The target is a phage-related protein from Xanthomonadaceae, possibly a single domain of it.

Target sequence: MRLRLLTSGQWQVAALIDDRDRCEVLEALNALAANKQTEATAAGFRVWWEQIPAEGPRQLSDAVYHRVDAKNEIYEFCKRAHRVLCFEAGGRLIVCSHVMPKGTQKTPKKEVERAVKLKKEYERALVNGGVEIVEDDE

The site comprises a helix near the C-terminus, the loop and strand that follow it, and neighboring strands and loops. The binder is an antibody Fv. Its residues are labeled heavy or light and numbered sequentially along each chain; unlabeled residues belong to the target.

Starting sequences: VH: QVQLVQSGAEVKKPGASVKVSCKASGYNILYAPQHWVRQAPGQRPEWMGWIYVLLGLIKYSQKFQDRVNLTRDTSASTVFMELINLRFEDTAIYYCIRSPGFYPWGQGTLVTVSS VL: EIVLTQSPLSLPVTLGQPASISCRSSQDLVNSDGDQLLNWFQQRPGQSPRRLIYKASNRSSGVPDRFSGSGSGTDFTLRISRVEAEDIGVYYCMQQLQGEKTFGQGTRLEIK

Predicted complex (target, then binder):
């Protein structure tokens, strides 16, 4: 399993690189950044991640970062009309599952299940040391 | 390019310990595990364990768990393998390896245990 | 513990001829994603091992086309279509399915 490093700081934030060498989260963030109506949202996620304190993202306000599934400990960053579903991956690492539009106040169950599936895949890969983080594609 | 450069050959007496260093360049040791493998003369390679620095995870093979210690110095981009209570059968070349691809391998460090 | 058994242990070949090396696993090496978690390494005299093949059949970058891997489950084969002088060395299979990595005994390739 390969993870793209999105932001480094006191905590590291990364996202899955798929079998086609694509990072869906990075592509989604770049798409938001390329649109004037959403560029502030993309920049805002990056600023929040750079500013995660040493104690962790749970020190951020509940409006910014909160739990969406207690059983599997899935969290989201929520800014304006977008959410980034994620989990705390051990150490000081956050792994992002995907970016989605905020259509309702509550995150749909199917989106939570998608993040849970990735978390379980991550945990299985980690047992054998089969996880690496890539800083640059080149 | 990714490179792993190990410390030089060592000669030790039985009962001593050895600490082999492995300096990484071309990647950050926080972001990938490093394995340790040894190869005695004429023998197959033996896996000793791995360390994942960012996640604070260390795993030892069952054979070596009581005698091997993996450590790091992140500021020097270096991981270390220490093997204690050396015996004659510990004479081998010791390799550090970047994972998960098991590639590349360091150049190896010959440890000779002799009286 | 997954045991890997290589055959032959010694393989004398004539330059330009094909060579074939077998690796048999005590357990199925397929993971939940369908990947065959067996690697092949070449160790030339006095050198560190070099990865030739990963996931049973994928050639590593910079490895010549004459090397190919095949097999699934418990039976795997490394093939060299035309042996060259630089191919002298010991070849190892290794499994990555379990946390405790294990290697085959090695196959020594020698030119007749």
């Amino acid at each position: 399993m390969r993870l793209r490093l999105l932001t480094s700081g006191q905590w590291q934030v990364a996202a899955l690189i798929d079998d086609r060498d694509r990072c869906e989260v990075l592509e989604a963030l770049n798409a938001l950044a390329a649109n004037k109506q959403t560029e502030a949202t993309a920049a805002g996620f990056r600023v929040w991640w750079e500013q995660i304190p040493a104690e962790g993202p749970r020190q951020l306000s509940d409006a910014v970062y909160h739990r969406v599934d207690a059983k599997n400990e899935i969290y989201e960053f929520c800014k304006r009309a977008h959410r980034v579903l994620c989990f705390e991956a051990g150490g000081r690492l956050i792994v992002c599952s995907h970016v989605m539009p905020k259509g309702t106040q509550k995150t749909p169950k199917k989106e939570v299940e998608r993040a849970v599936k990735l978390k379980k895949e991550y945990e299985r890969a980690l047992v054998n040391g089969g996880v690496e983080i890539v800083e640059d594609d080149e | 390019q990714v490179q792993l450069v190990q410390s030089g050959a060592e000669v030790k007496k039985p009962g001593a310990s050895v600490k082999v260093s492995c300096k990484a360049s071309g990647y950050n040791i926080l972001y990938a595990p490093q394995h340790w493998v040894r190869q005695a003369p004429g023998q197959r390679p033996e896996w000793m364990g791995w360390i994942y620095v960012l996640l604070g995870l260390i795993k030892y093979s069952q054979k070596f768990q009581d005698r091997v210690n993996l450590t790091r110095d992140t500021s020097a981009s270096t991981v270390f393998m220490e093997l204690i209570n050396l015996r004659f059968e510990d004479t081998a070349i010791y390799y550090c390896i970047r994972s998960p691809g098991f590639y590349p391998w360091g150049q190896g460090t010959l440890v000779t245990v002799s009286s | 513990e997954i045991v890997l058994t290589q055959s032959p242990l010694s393989l004398p070949v004539t330059l330009g001829q094909p060579a074939s090396i077998s690796c048999r696993s005590s357990q199925d090496l397929v993971n939940s994603d369908g990947d065959q978690l067996l690697n092949w390494f070449q160790q030339r005299p006095g050198q560190s091992p070099r990865r030739l093949i990963y996931k049973a059949s994928n050639r590593s970058s910079g490895v010549p086309d004459r090397f190919s891997g095949s097999g699934s489950g418990t039976d795997f084969t490394l093939r060299i279509s035309r042996v060259e002088a630089e191919d002298i060395g010991v070849y190892y299979c290794m499994q990555q399915l379990q946390g405790e990595k294990t290697f085959g005994q090695g196959t020594r390739l020698e030119i007749k």

Nothing here is measured in a laboratory: structures and outcomes alike are computed. Each round mutates the incumbent, the best design so far, and is compared with it.

## Round 1

Heavy Y52R, in CDR-H2, is strongly disfavored by the calculation. The tyrosine rests against L126 and V131 and hydrogen bonds to the V131 backbone, whereas the variant has no reliable pose. A flexible, charged side chain probably suits this nonpolar patch poorly.

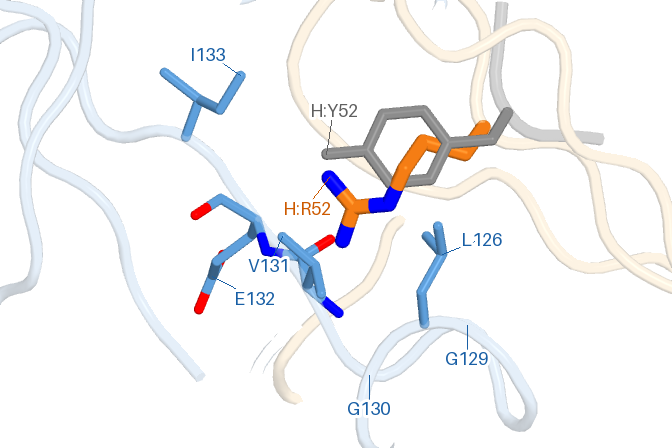
Heavy Y52R laid onto the earlier pose near L126 and V131, with the old side chain gray, the new one orange and target residues blue. Throughout, dashed lines are the polar contacts of just the one model drawn; the text goes by what most predictions agree on, which may be fewer bonds.

## Round 2

Heavy L54A, also in CDR-H2, is predicted to diminish binding sharply. Leucine contacts L93, and with alanine the model cannot place the antibody with confidence. A methyl group is presumably too short to reach the target.

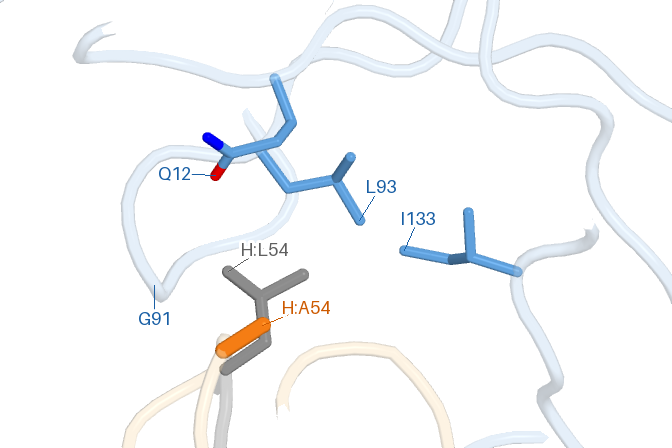
Heavy L54A with target Q12, G91, L93 and I133.

## Round 3

For heavy Y31Q, in CDR-H1, the predicted effect is strongly negative. Tyrosine lies against L5, I133 and E135, and its backbone hydrogen bonds to that of I133. The variant's pose is uncertain. Glutamine could make the same backbone bond, so the missing ring is the likelier cause.

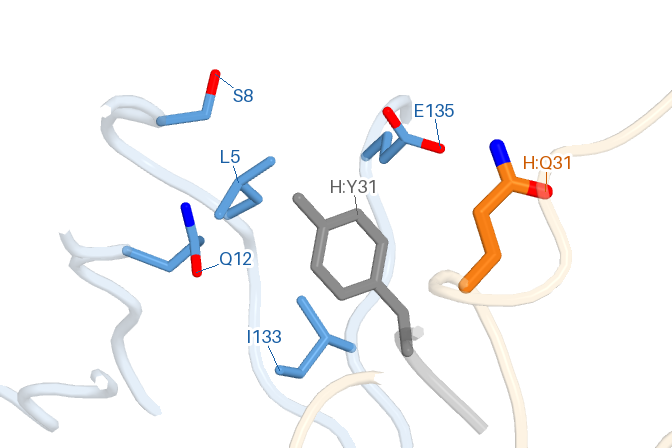
Heavy Y31Q laid onto the earlier pose near L5, I133 and E135.

## Round 4

Heavy Y31F and heavy P33H, both in CDR-H1, are together favored by the calculation, and the pair becomes the incumbent. Phenylalanine gives up L5 but keeps the I133 and E135 contacts. Where proline only touched G129, histidine contacts L126, G129 and V131 and hydrogen bonds to the L126 and V131 backbones. Its main chain, which now has the NH that proline lacks, also bonds to V131.

Nearby, heavy H35 bonds to the G129 backbone and heavy W50 reaches V127, while heavy Y52 loses V131 and heavy L55 loses L93. The added backbone bonds plausibly help, but neither mutation can be credited alone.

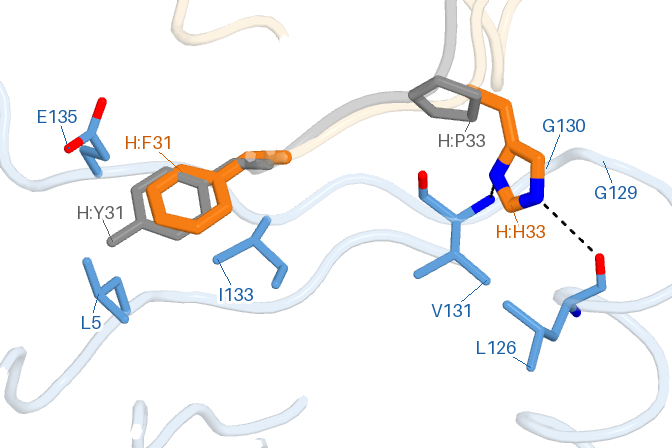
Heavy Y31F and heavy P33H with target L126, G129, V131, I133 and E135.

## Round 5

Heavy L54R is predicted to boost binding and is carried forward. Arginine keeps leucine's contact with L93, adds I133, and hydrogen bonds to Y122 and the backbones of G90 and G91. Its long stem and terminal donors appear to suit a nonpolar surface bordered by exposed carbonyls.

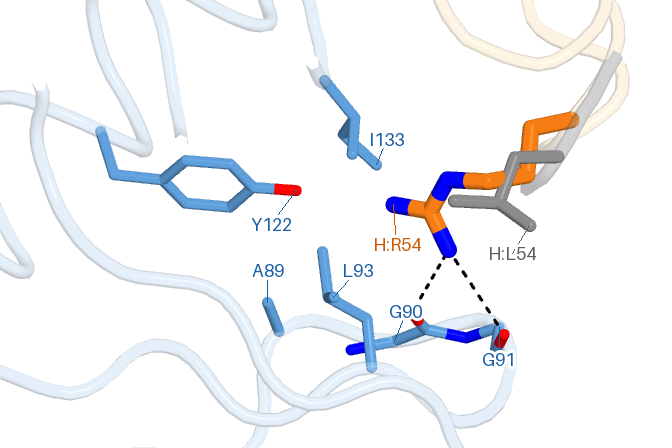
Heavy L54R with target G90, G91, L93, Y122 and I133.

## Round 6

With light D33Y, in CDR-L1, predicted binding is reduced. Aspartate forms a salt bridge with R124, although it sits near the like-charged E121. Tyrosine contacts K117, E121 and R124 and hydrogen bonds to R124, while light K55 reaches D19. The salt bridge seems worth more than the extra packing and relief of repulsion.

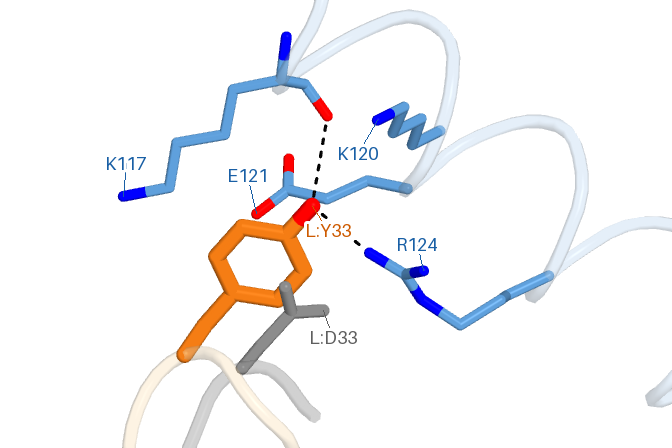
Light D33Y with target K117, E121 and R124.

## Round 7

The CDR-H2 pair heavy W50V and heavy R54F is much less likely to bind, by the model. No dependable pose emerges. Valine is probably too small to cover V127, N128 and G129 as tryptophan does, and phenylalanine cannot make arginine's hydrogen bonds. Either loss, or both, could be responsible.

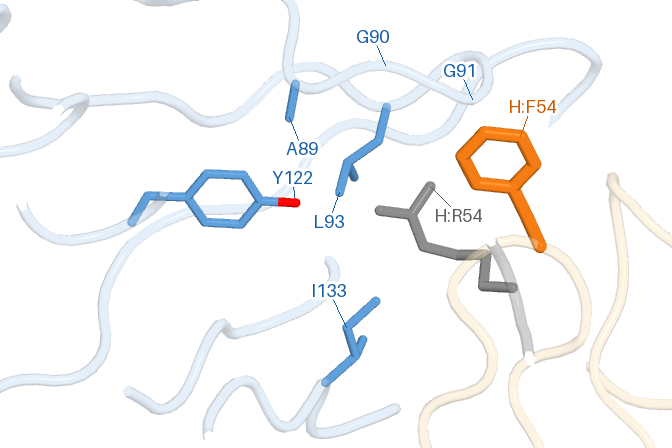
Heavy R54F with target G90, G91, L93 and Y122.

## Round 8

Light G99P, in CDR-L3, leaves predicted binding essentially unchanged, and the incumbent stays. Glycine only grazes N128, while proline rests on V127, and heavy W50 gains a bond to the V127 backbone. This edge of the interface appears to tolerate proline without benefiting from it.

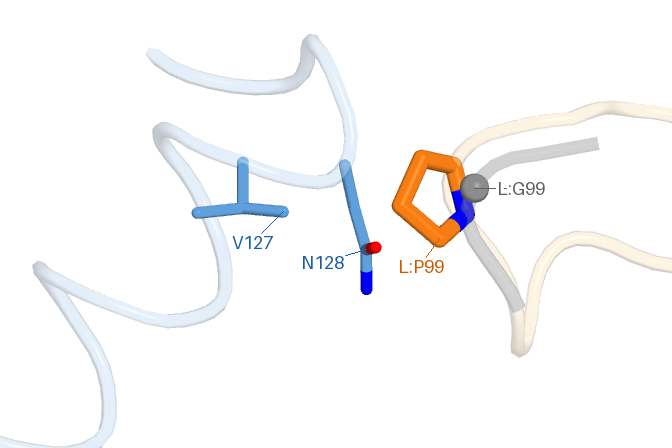
Light G99P with target V127 and N128.

## Round 9

Heavy L55Y, in CDR-H2, has a large negative predicted effect. Tyrosine keeps leucine's contacts with G90 and L126, adds G91, and hydrogen bonds to Y122 and the A89 and G90 backbones. However, heavy R54 loses G90, L93 and Y122, gaining only a bond to Q12. The larger ring may compete with its neighbor, although the contacts do not readily explain so large a drop.

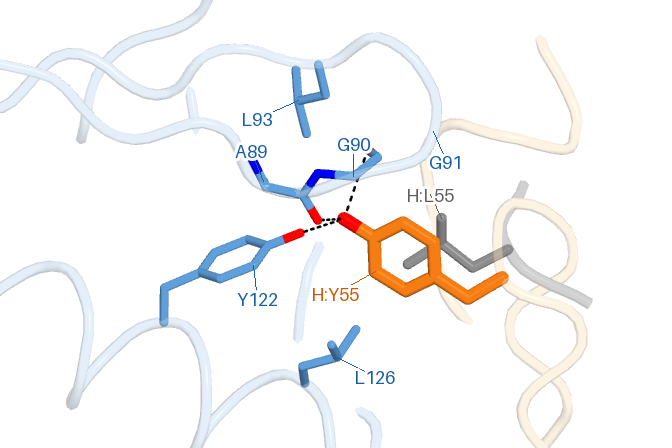
Heavy L55Y with target A89, G90, G91, Y122 and L126.

## Round 10

The calculation strongly disfavors heavy A32W, in CDR-H1. Alanine sits against E132, between two residues that bond to the target's backbone. Tryptophan yields no trustworthy pose, suggesting too little room for its bulk.

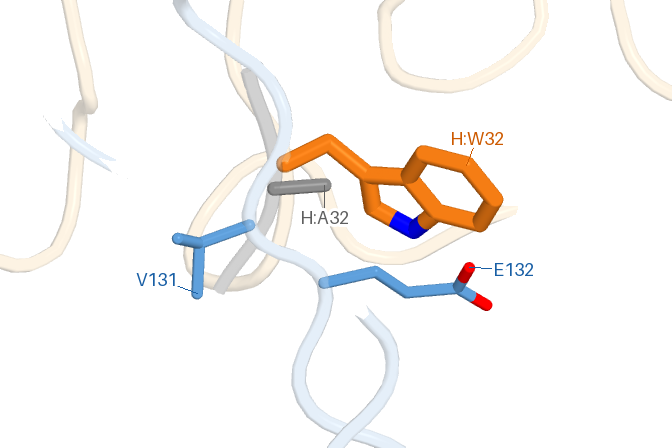
Heavy A32W with target V131 and E132.

## Round 11

Predicted binding is greatly reduced by heavy H33W. Histidine fits against L126, G129 and V131 while bonding to the backbone there, and the variant cannot be placed reliably. The larger indole probably cannot present its NH in the same geometry.

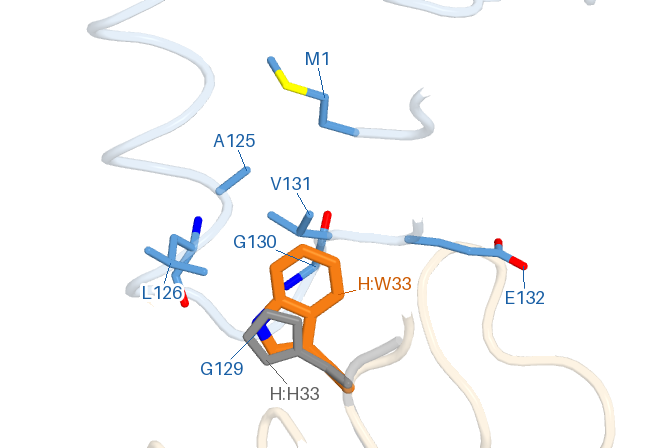
Heavy H33W laid onto the earlier pose near L126, G129 and V131.

## Round 12

Heavy H33P, a reversion, combined with light G99A is predicted to diminish binding greatly. Proline touches G129 and V131 but makes none of histidine's hydrogen bonds. Alanine contacts V127 and makes a backbone bond to N128, which glycine only grazed. Heavy R54 loses its G90 and Y122 bonds and heavy P100 loses V131, while heavy F31, heavy W50 and heavy Y52 pick up contacts. Since light position 99 tolerated proline, the reversion is the likelier cause, though it is not isolated here.

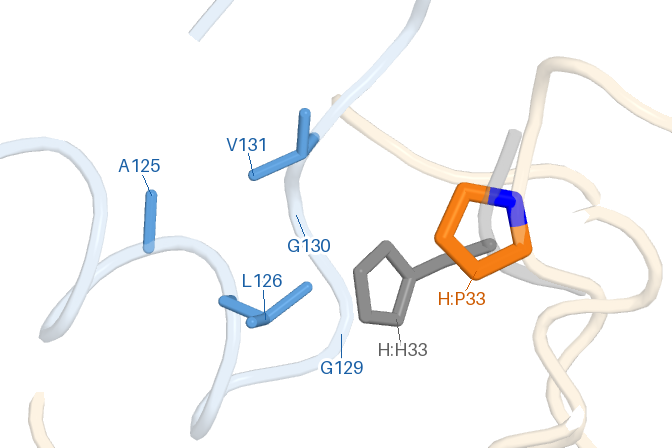
Heavy H33P with target L126, G129 and V131.

## Round 13

Heavy Y52W makes the design far less likely to bind, by the model. In the incumbent, tyrosine contacts only L126; with tryptophan, the pose is unresolved. The double ring may be too large for this nonpolar patch.

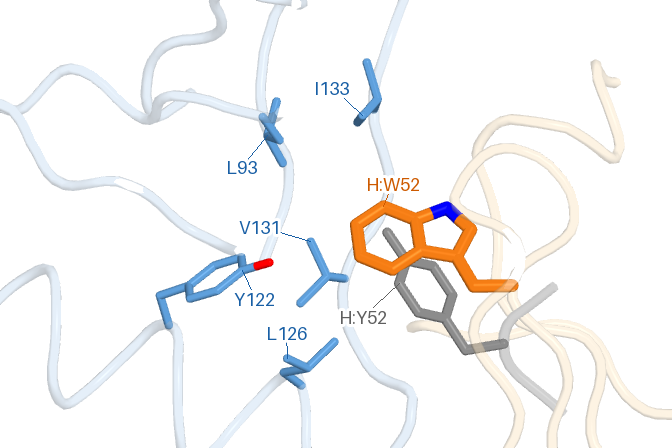
Heavy Y52W with target L126, V131 and I133.

## Round 14

For heavy Y52F, predicted binding is improved, and this design becomes the incumbent. The ring trades L126 for V131 and I133. Tyrosine's hydrogen bond to the target disappeared in round 4, so removing the hydroxyl plausibly costs little and lets the ring settle among nonpolar side chains.

New hydrogen bonds join heavy N28 to E135, heavy H33 to the G130 backbone, and heavy R54 to Q12. Heavy W50 loses V127, and heavy R54 loses G90 and L93.

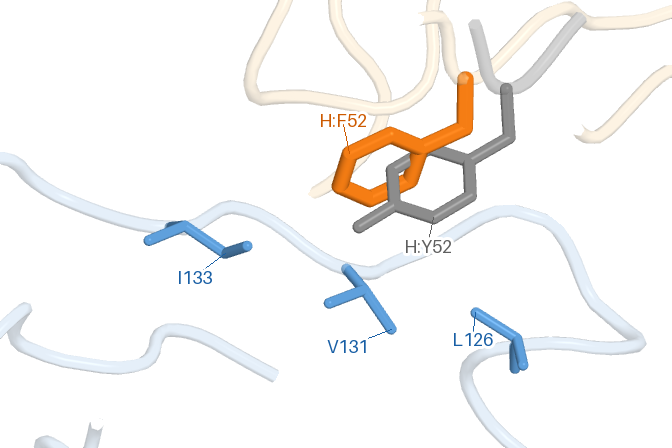
Heavy Y52F with target L126, V131 and I133.

## Round 15

Heavy H33N is heavily disfavored by the calculation. Histidine now bonds to the backbones of L126, G130 and V131, while asparagine gives no convincing pose. Asparagine also donates hydrogen bonds, so the imidazole's reach and shape probably matter as well as its polarity.

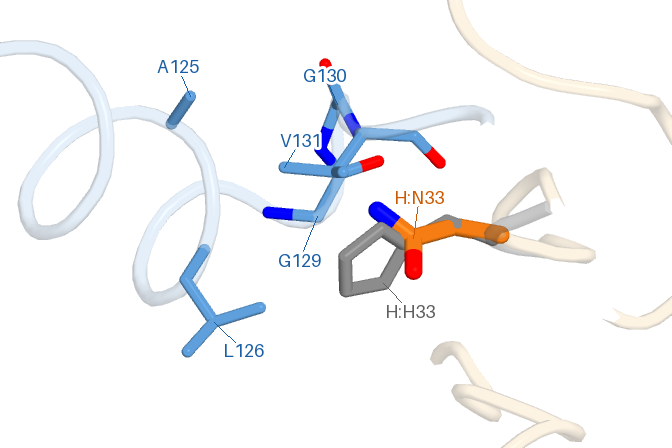
Heavy H33N laid onto the earlier pose near L126, G130 and V131.

## Round 16

With light S32D, in CDR-L1, predicted binding is about the same, and the incumbent is retained. Serine hydrogen bonds to R124, whereas aspartate makes no persistent target contact despite its complementary charge. The serine's bond appears to contribute little.

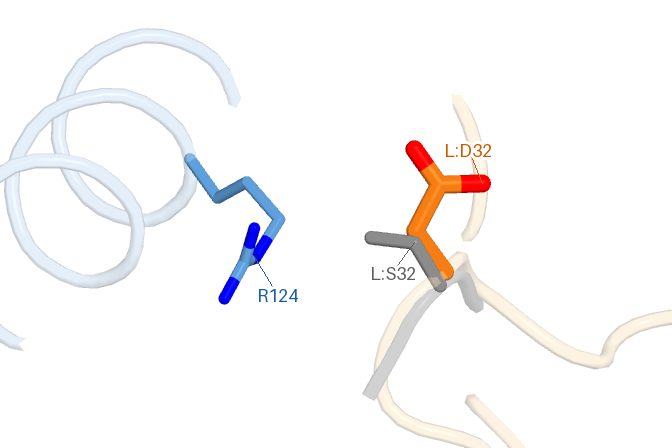
Light S32D with target R124.

## Final design

The best design is that of round 14, carrying heavy Y31F, P33H, Y52F and L54R. Its predicted binding is far better than the starting design's, and its interface is modeled with confidence.

Final sequences: VH: QVQLVQSGAEVKKPGASVKVSCKASGYNILFAHQHWVRQAPGQRPEWMGWIFVRLGLIKYSQKFQDRVNLTRDTSASTVFMELINLRFEDTAIYYCIRSPGFYPWGQGTLVTVSS VL: EIVLTQSPLSLPVTLGQPASISCRSSQDLVNSDGDQLLNWFQQRPGQSPRRLIYKASNRSSGVPDRFSGSGSGTDFTLRISRVEAEDIGVYYCMQQLQGEKTFGQGTRLEIK

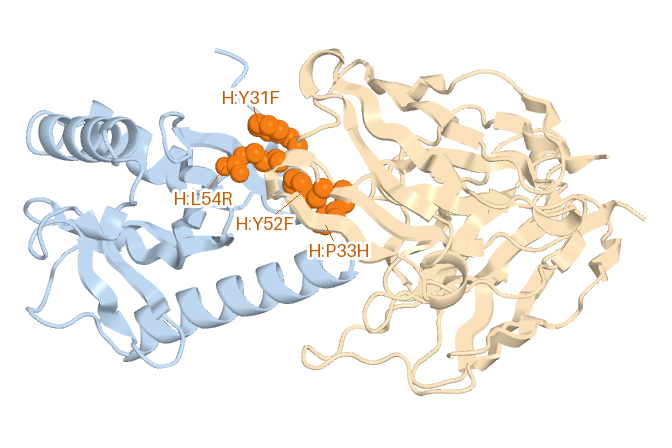
The final complex, with the target pale blue, the binder pale orange and side chains that differ from the start as orange spheres.

## What the target favors

The predictions favor a binder that grips the stretch from L126 to E135, mainly through CDR-H1 and CDR-H2. Heavy 33 is best as histidine, bonding to exposed backbone. Heavy 31 prefers an aromatic ring against I133 and E135, and heavy 52 a phenylalanine against V131 and I133. Heavy 54 favors arginine, whose donors reach Q12 and the G91 and R92 backbones in the final model.

Light 33 favors an acid paired with R124. Heavy W50 covers G129 and heavy R98 forms a salt bridge with E132, though neither is tested alone. Light 32 and light 99 each tolerate a substitution without gain.

The predictions argue against added bulk at heavy 32, 33, 52 and 55, a charge at heavy 52, and truncation at heavy 54. They also disfavor replacing the rings at heavy 31 and 33 with amides, and trading the R124 salt bridge for more packing.